Target, a Gp53 family protein from Bifidobacterium: MRIELTVDVPPAHWVTENGPHGSHWALSRKRRALKELGYLRCLNGARGVHMAKAHVTAYVQYPSNNRADPTNAGPTAKPIIDGFTWAGLWLDDDSAHVLGPDFRREQGTTGVKGLHRIRFVVEDASAVAVGREA

Starting nanobody, numbered sequentially rather than by an antibody scheme: QVQLVESGGGLVQAGGSLRLSCAASGYISDLLSMGWYRQAPGKERELVAGIILYDGVTYYADSVKGRFTISRDNAKNTVYLQMNSLKPEDTAVYYCAARDWDDPGKEYWGQGTQVTVSS

This is the structural model for those sequences.
Amino acid sequence: MRIELTVDVPPAHWVTENGPHGSHWALSRKRRALKELGYLRCLNGARGVHMAKAHVTAYVQYPSNNRADPTNAGPTAKPIIDGFTWAGLWLDDDSAHVLGPDFRREQGTTGVKGLHRIRFVVEDASAVAVGREA
Amino acid sequence: QVQLVESGGGLVQAGGSLRLSCAASGYISDLLSMGWYRQAPGKERELVAGIILYDGVTYYADSVKGRFTISRDNAKNTVYLQMNSLKPEDTAVYYCAARDWDDPGKEYWGQGTQVTVSS
């Protein structure tokens, strides 16, 4: 089973590993908002879907043709994935349940100033589908 | 300490429109999001639409996308659900809900408002 969950991340919610010097409160708000976005996206795009074990690939689309390494999306993607967990997509987002995310750079820009987009490709890794039509 | 009061439900013919309102009062500075859920008889409660209060980002269930619009009035701490092109399958009790910034499991719920769409 394979699903895709795409999340638009406004500039106010984008988090980097070397984020600005700010209060812990500001960073906590961004993470909580990102978790809510993930939760709502999952309820909208994968309601009732549960995977005992999943592999996640995150395709990161940037607002510009910069040279950013897509692994820089890690601090933003982690709270979003916590939102998927909260929505019931899997039991927990630890390594026993979630493989990855593997980060890839999406081709092209988002076309909107400051807007990032992450396309999460989620593939069931818990079982091999048993073919009944071969 | 947050109270949510829904209004605007009623009986409407298929193809018609209704506008639901949810007024939030009390200790509202801690709210992260507000949204609408619905529950038809014998079915589980389902998300209809949500809005992040901090920046106005909205989300919709696929079943209502393009027909329903969630919005808010910052001055009144009120969230609206404009429901257009209503169908009999939209018949349900509609609940306003709010979620807390600091406690991810803490939810506030209104008493619900009935929406009935006749064919």

The site is a mostly helical face of the target, running from Arg29 through Glu36, Leu37 and Leu40 to Arg41, with Pro10, His13 and Trp86 alongside. All structures and binding effects here are inferred by computation, not observed. Each round mutates the parent, the best design so far. Mutated residues are the binder's, and their contact partners are the target's.

Round 1 is S33R+Y59L. Ser33 in CDR1 hydrogen-bonds to target Glu36, and Tyr59 in CDR2 rests against Leu40 and Arg41. The variant is predicted to bind more weakly. It cannot be placed reliably, so its contacts are unknown. Arginine complements glutamate in charge, but may not fit a serine's space.

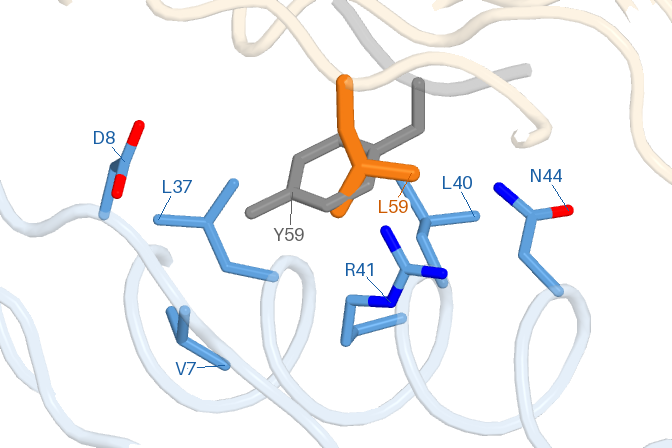
Y59L near target Leu40 and Arg41, with the old side chain gray, the new one orange and target residues blue. Only one of the repeated predictions is pictured each time, with dashes for its possible hydrogen bonds; some don't hold up in repeat predictions, and the text doesn't count them.

Round 2, S33N+Y59M, replaces the same partners of Glu36, Leu40 and Arg41. Binding is predicted to weaken greatly, and the pose is uncertain. Asparagine may miss serine's hydrogen-bond geometry, or flexible methionine may substitute poorly for a flat ring.

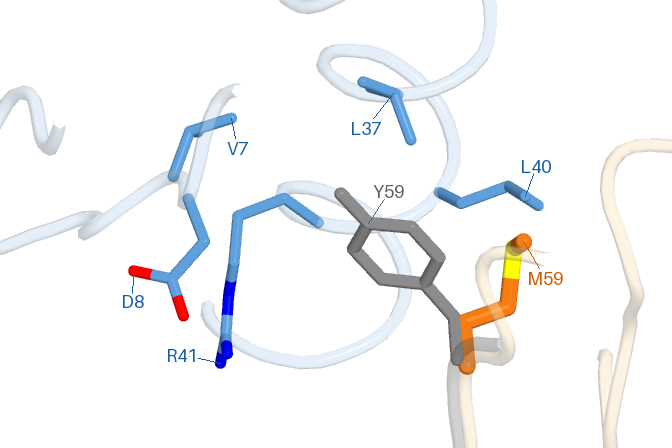
Y59M laid onto the parent's pose, near target Leu37, Leu40 and Arg41.

Round 3 pairs I52T+Y59V. Ile52 in CDR2 lies against target Glu36 and Leu37, and Tyr59 against the next helical turn. The pair is predicted to weaken binding. No dependable pose emerges; both replacements are smaller and probably cover less of the helix.

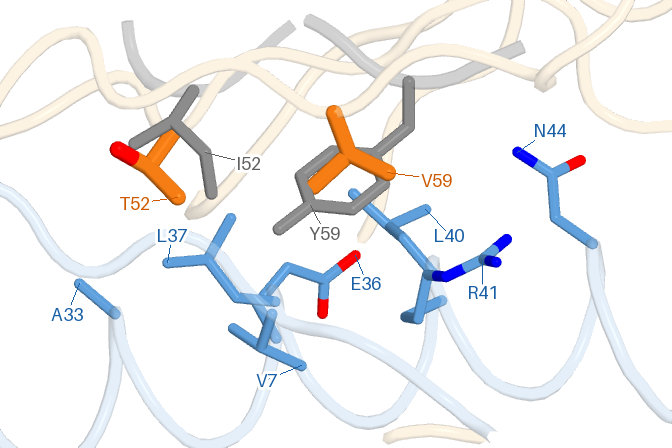
I52T+Y59V near target Glu36, Leu37, Leu40 and Arg41.

Round 4 is D55S, at a CDR2 aspartate that hydrogen-bonds to target His13. This variant is predicted to bind more tightly and becomes the parent. Ser55 keeps the bond and also nestles against His13, which binder Ile52 now reaches too. A small, neutral hydroxyl probably allows a closer approach than a carboxylate.

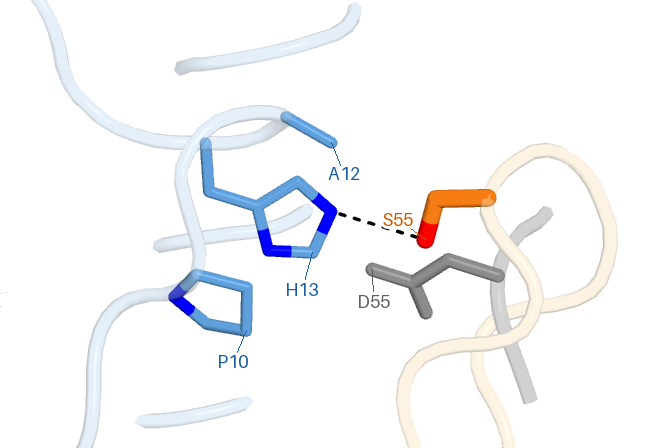
D55S near target Pro10, Ala12 and His13.

Round 5 is I52T+R99D. Ile52 touches target His13, Glu36 and Leu37. Arg99 in CDR3 forms a salt bridge with Glu36 and contacts Tyr39 and Trp86, but sits near the like-charged Arg32. The design is predicted to bind far more weakly. Its placement is unresolved, though aspartate would plausibly repel Glu36, and threonine offers less nonpolar surface.

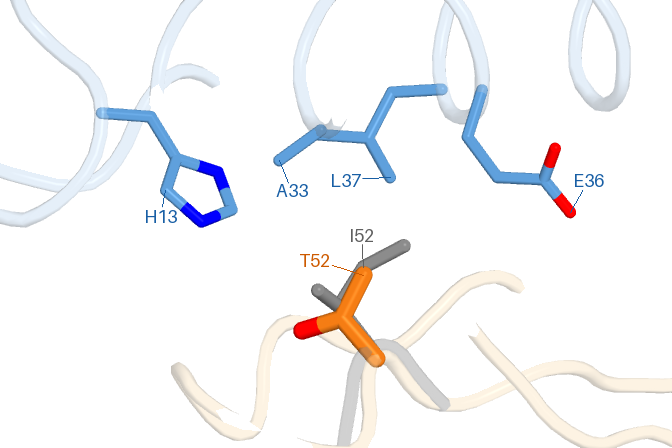
I52T laid onto the parent's pose, near target His13, Glu36 and Leu37.

Round 6, Y59H+R99H, changes the Glu36 salt-bridge partner and the tyrosine that now touches target Leu40, Arg41 and Asn44, hydrogen-bonding to Arg41. Much weaker binding is predicted, without a trustworthy pose. Histidine is shorter than either residue and mostly neutral, so it may replace neither the reach nor the charge.

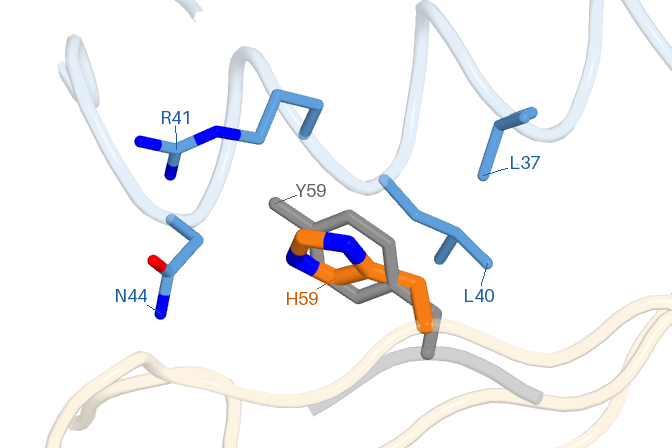
Y59H near target Leu37, Leu40, Arg41 and Asn44.

Round 7 is L32I+Y54L. Leu32 in CDR1 meets target Arg32 and Glu36, while Tyr54 in CDR2 meets Arg29 and Ala33. These mutations are predicted to weaken binding. Ile32 adds Ala33 to its contacts, but Leu54 only grazes Arg29. Binder Glu44 loses a salt bridge to target Arg47, and binder Ile52 leaves His13. Removing the ring may cost more than isoleucine adds.

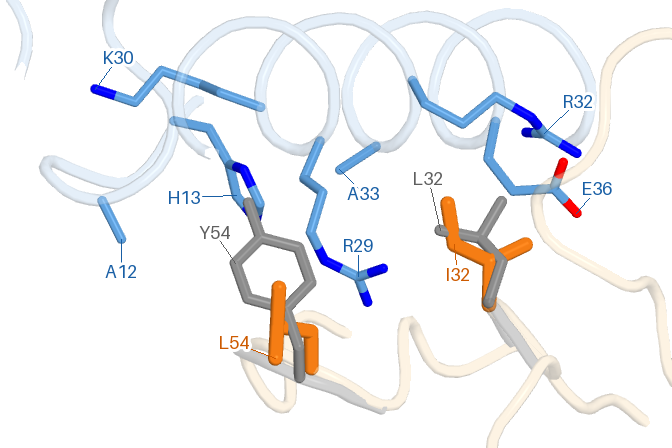
L32I+Y54L near target Arg29, Arg32, Ala33 and Glu36.

Round 8 makes I52M alone, at the residue touching target His13, Glu36 and Leu37. It is predicted to bind much more weakly, and no reliable placement is found. Methionine is also hydrophobic, so the position probably depends on isoleucine's compact, branched shape.

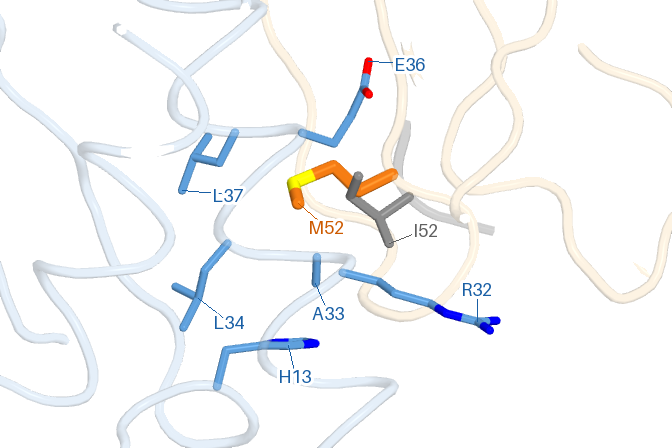
I52M near target His13, Ala33, Glu36 and Leu37.

Round 9 is L32D+P104Y. Leu32 leans on target Arg32 and Glu36, and Pro104 in CDR3 just brushes Trp86. The pair is predicted to strengthen binding greatly and is carried forward. Asp32 forms a salt bridge with Arg32, while Tyr104 still only skims Trp86. Binder Trp101 gains contact with Lys35 and a hydrogen bond to Glu36, and binder Ile52 trades His13 for Ala33. Binder Arg99 loses both its Trp86 contact and its unfavorable closeness to Arg32. Better charge pairing is a likely reason, although neither mutation is isolated.

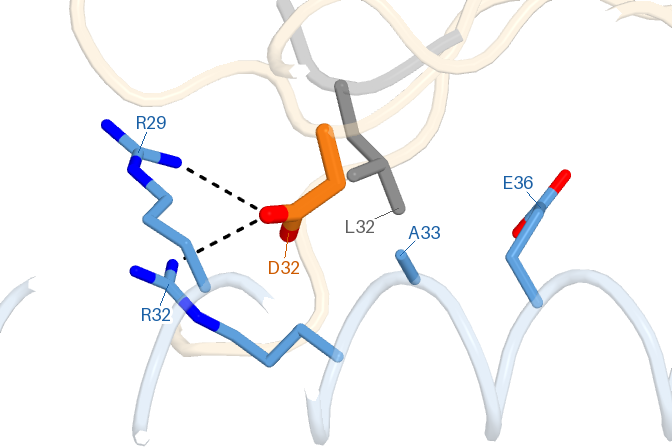
L32D near target Arg29, Arg32 and Glu36.

Round 10, Y104W+E107A, alters that light Trp86 contact and a CDR3 glutamate hydrogen-bonded to target Tyr39. Binding is predicted to be far weaker. The pose is indeterminate. Alanine cannot make the bond, and tryptophan might disturb the loop.

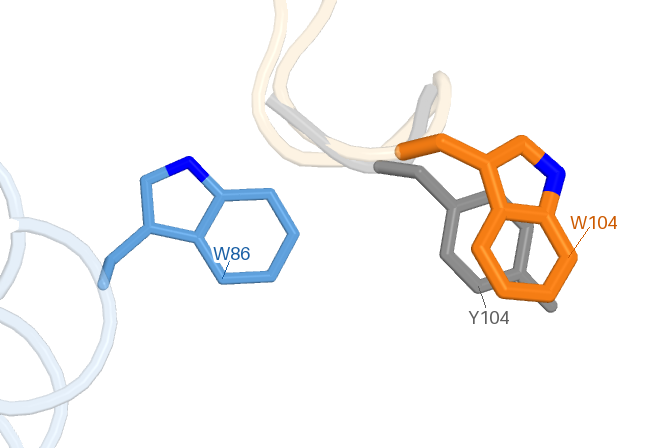
Y104W near target Trp86.

Round 11 is V57I+D102Y. Val57 in CDR2 touches target Pro10 and His13, and Asp102 in CDR3 forms another salt bridge with Arg32. The variant is predicted to bind more weakly. Ile57 keeps the same partners, while Tyr102 lies against Arg32 without pairing its charge. The missing salt bridge is the likelier cause.

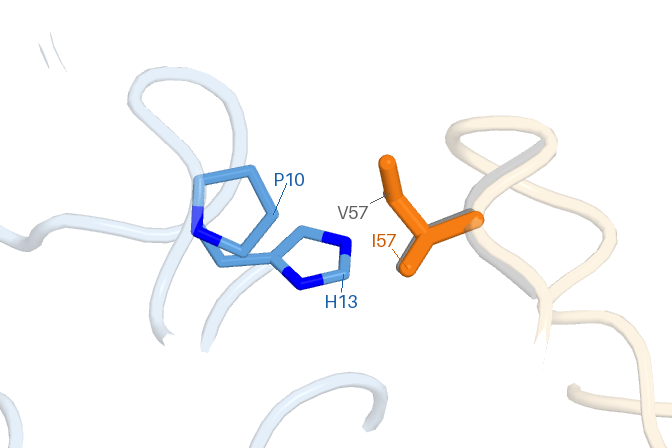
V57I near target Pro10 and His13.

Round 12, S55D+Y104P, restores two starting residues, replacing the serine bonded to target His13 and the tyrosine skimming Trp86. This is predicted to weaken binding sharply. Asp55 retains the hydrogen bond but not the close packing, and Pro104 has no lasting target contact. The change at 55 agrees with round 4; any contribution from 104 is poorly explained by its sparse contacts.

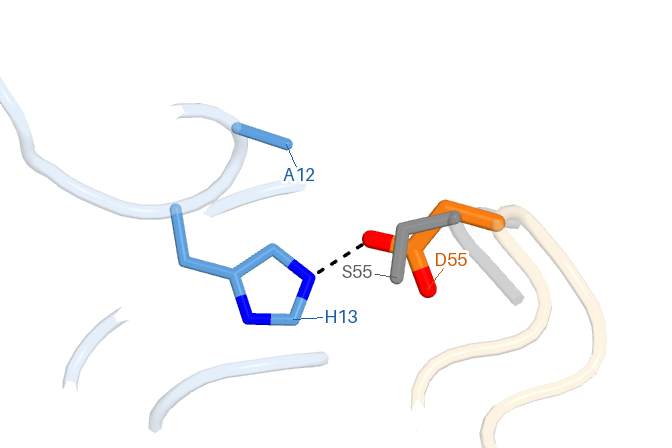
S55D near target Ala12 and His13.

Round 13 is V57S+Y59L. Val57 covers target Pro10 and His13. Tyr59 spans Leu40, Arg41 and Asn44, its hydrogen bond now going to Asn44. Weaker binding is predicted. Ser57 hardly reaches its partners, and Leu59 keeps Leu40 and Arg41 but loses Asn44. Binder Asp30 and Tyr60 gain backbone hydrogen bonds to Arg32 and Asn44 respectively, and binder Tyr54 reaches Lys30, apparently too little to offset two smaller side chains.

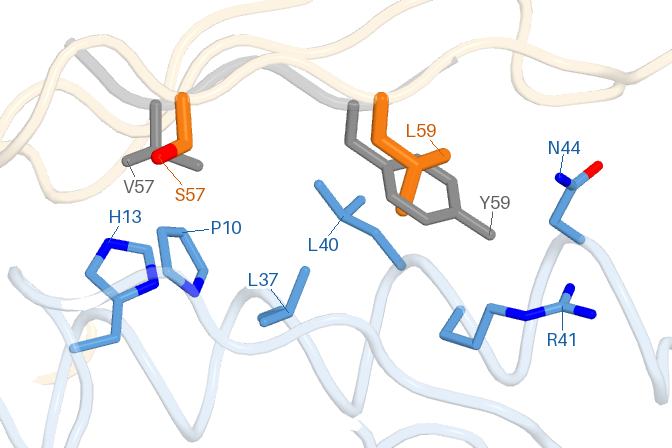
V57S+Y59L near target Pro10, His13, Leu40, Arg41 and Asn44.

Round 14, S33K+S55W, replaces the serines that hydrogen-bond to target Glu36 and His13. The design is predicted to bind much more weakly. It has no credible pose, and crowding at either close contact could be responsible.

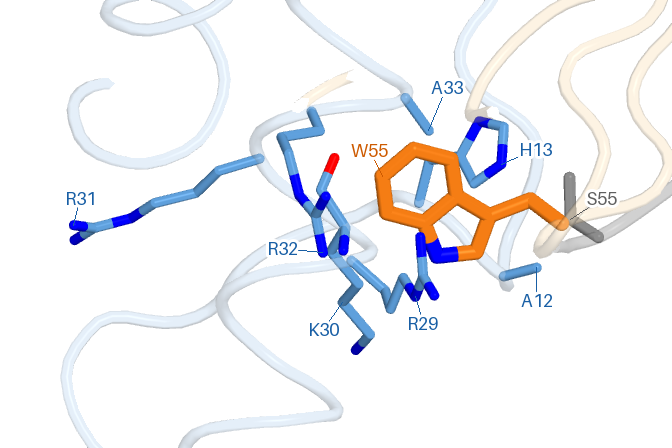
S55W laid onto the parent's pose, near target Ala12, His13 and Arg29.

Round 15 is Y54W+V57Y. Here Tyr54 touches only target Arg29, and Val57 touches Pro10 and His13. The variant is predicted to bind more tightly and takes over as parent. Trp54 spreads across Ala12, His13, Arg29, Lys30 and Ala33 and hydrogen-bonds to the Arg29 backbone. Tyr57 adds Leu37, as does binder Tyr59, while binder Glu107 loses its bond to Tyr39. The larger rings probably fill open surface around His13, though their separate contributions are unknown.

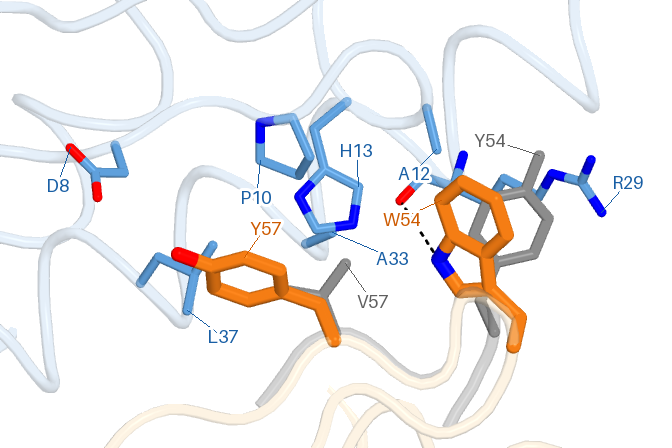
Y54W+V57Y near target Pro10, His13, Arg29, Ala33 and Leu37.

Round 16 is S33R+Y59N. Ser33 still bonds to target Glu36, and Tyr59 covers Leu37, Leu40, Arg41 and Asn44, bonding to the last. The mutations are predicted to weaken binding severely, leaving the placement in doubt. Arginine may be too long, and asparagine is a poor match for two leucines.

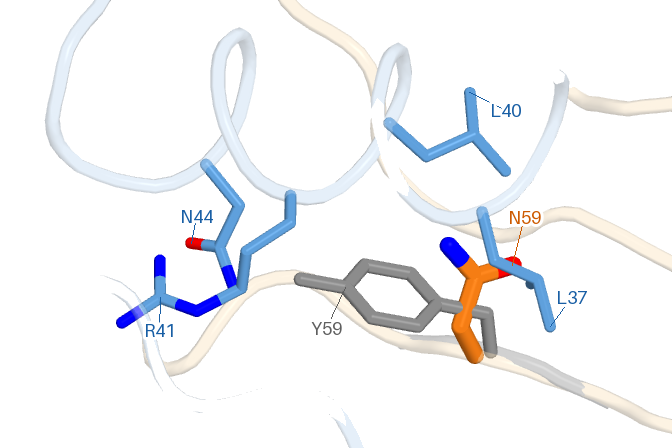
Y59N laid onto the parent's pose, near target Leu37, Leu40, Arg41 and Asn44.

Round 17 is W101D+E107T. Trp101 in CDR3 contacts target Arg32, Lys35, Glu36, Tyr39 and Trp86 and hydrogen-bonds to Glu36, whereas Glu107 only brushes Tyr39. Far weaker binding is predicted, with no settled pose. Exchanging a broadly engaged ring for a negative charge beside Glu36 is the more plausible cause.

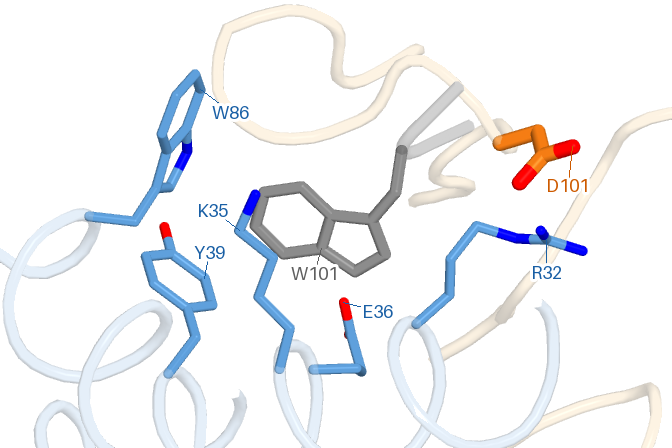
W101D laid onto the parent's pose, near target Arg32, Lys35, Glu36, Tyr39 and Trp86.

The best design comes from round 15 and carries L32D+Y54W+D55S+V57Y+P104Y. It is predicted to bind far more tightly than the start, with a confidently modelled interface.

Final sequence: QVQLVESGGGLVQAGGSLRLSCAASGYISDLDSMGWYRQAPGKERELVAGIILWSGYTYYADSVKGRFTISRDNAKNTVYLQMNSLKPEDTAVYYCAARDWDDYGKEYWGQGTQVTVSS

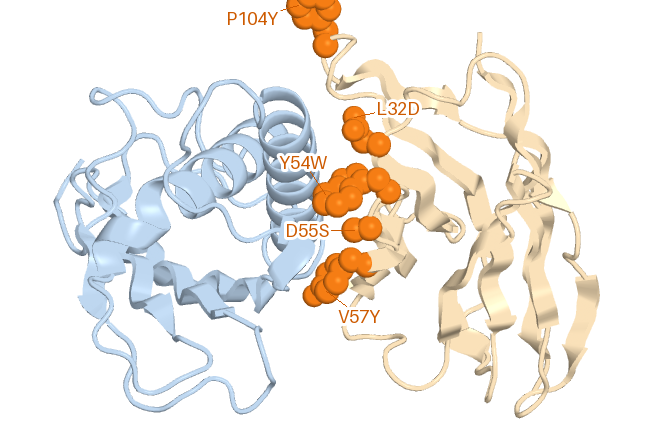
The final complex, target pale blue and binder pale orange, with side chains that differ from the start as orange spheres.

Against this target, the predictions favor matched charges beside broad aromatic contacts. Binder Asp32 and Asp102 pair with target Arg32, while binder Ser33, Arg99 and Trp101 converge on target Glu36, the tryptophan also reaching Tyr39 and Trp86. In CDR2, they favor branched Ile52 against the helix, a small hydroxyl at 55 against target His13, and large rings at 54, 57 and 59 covering the surface from Pro10 and Arg29 to Asn44. Binder Tyr104 is retained, but its role is unclear.

The predictions disfavor longer side chains at binder positions 33 and 55, methionine or threonine at 52, smaller replacements for the CDR2 rings, loss of the charge at 99 or 102, and acids at 99 or 101 near target Glu36. Only D55S and I52M are tested alone, so the other preferences are inferred from paired mutations.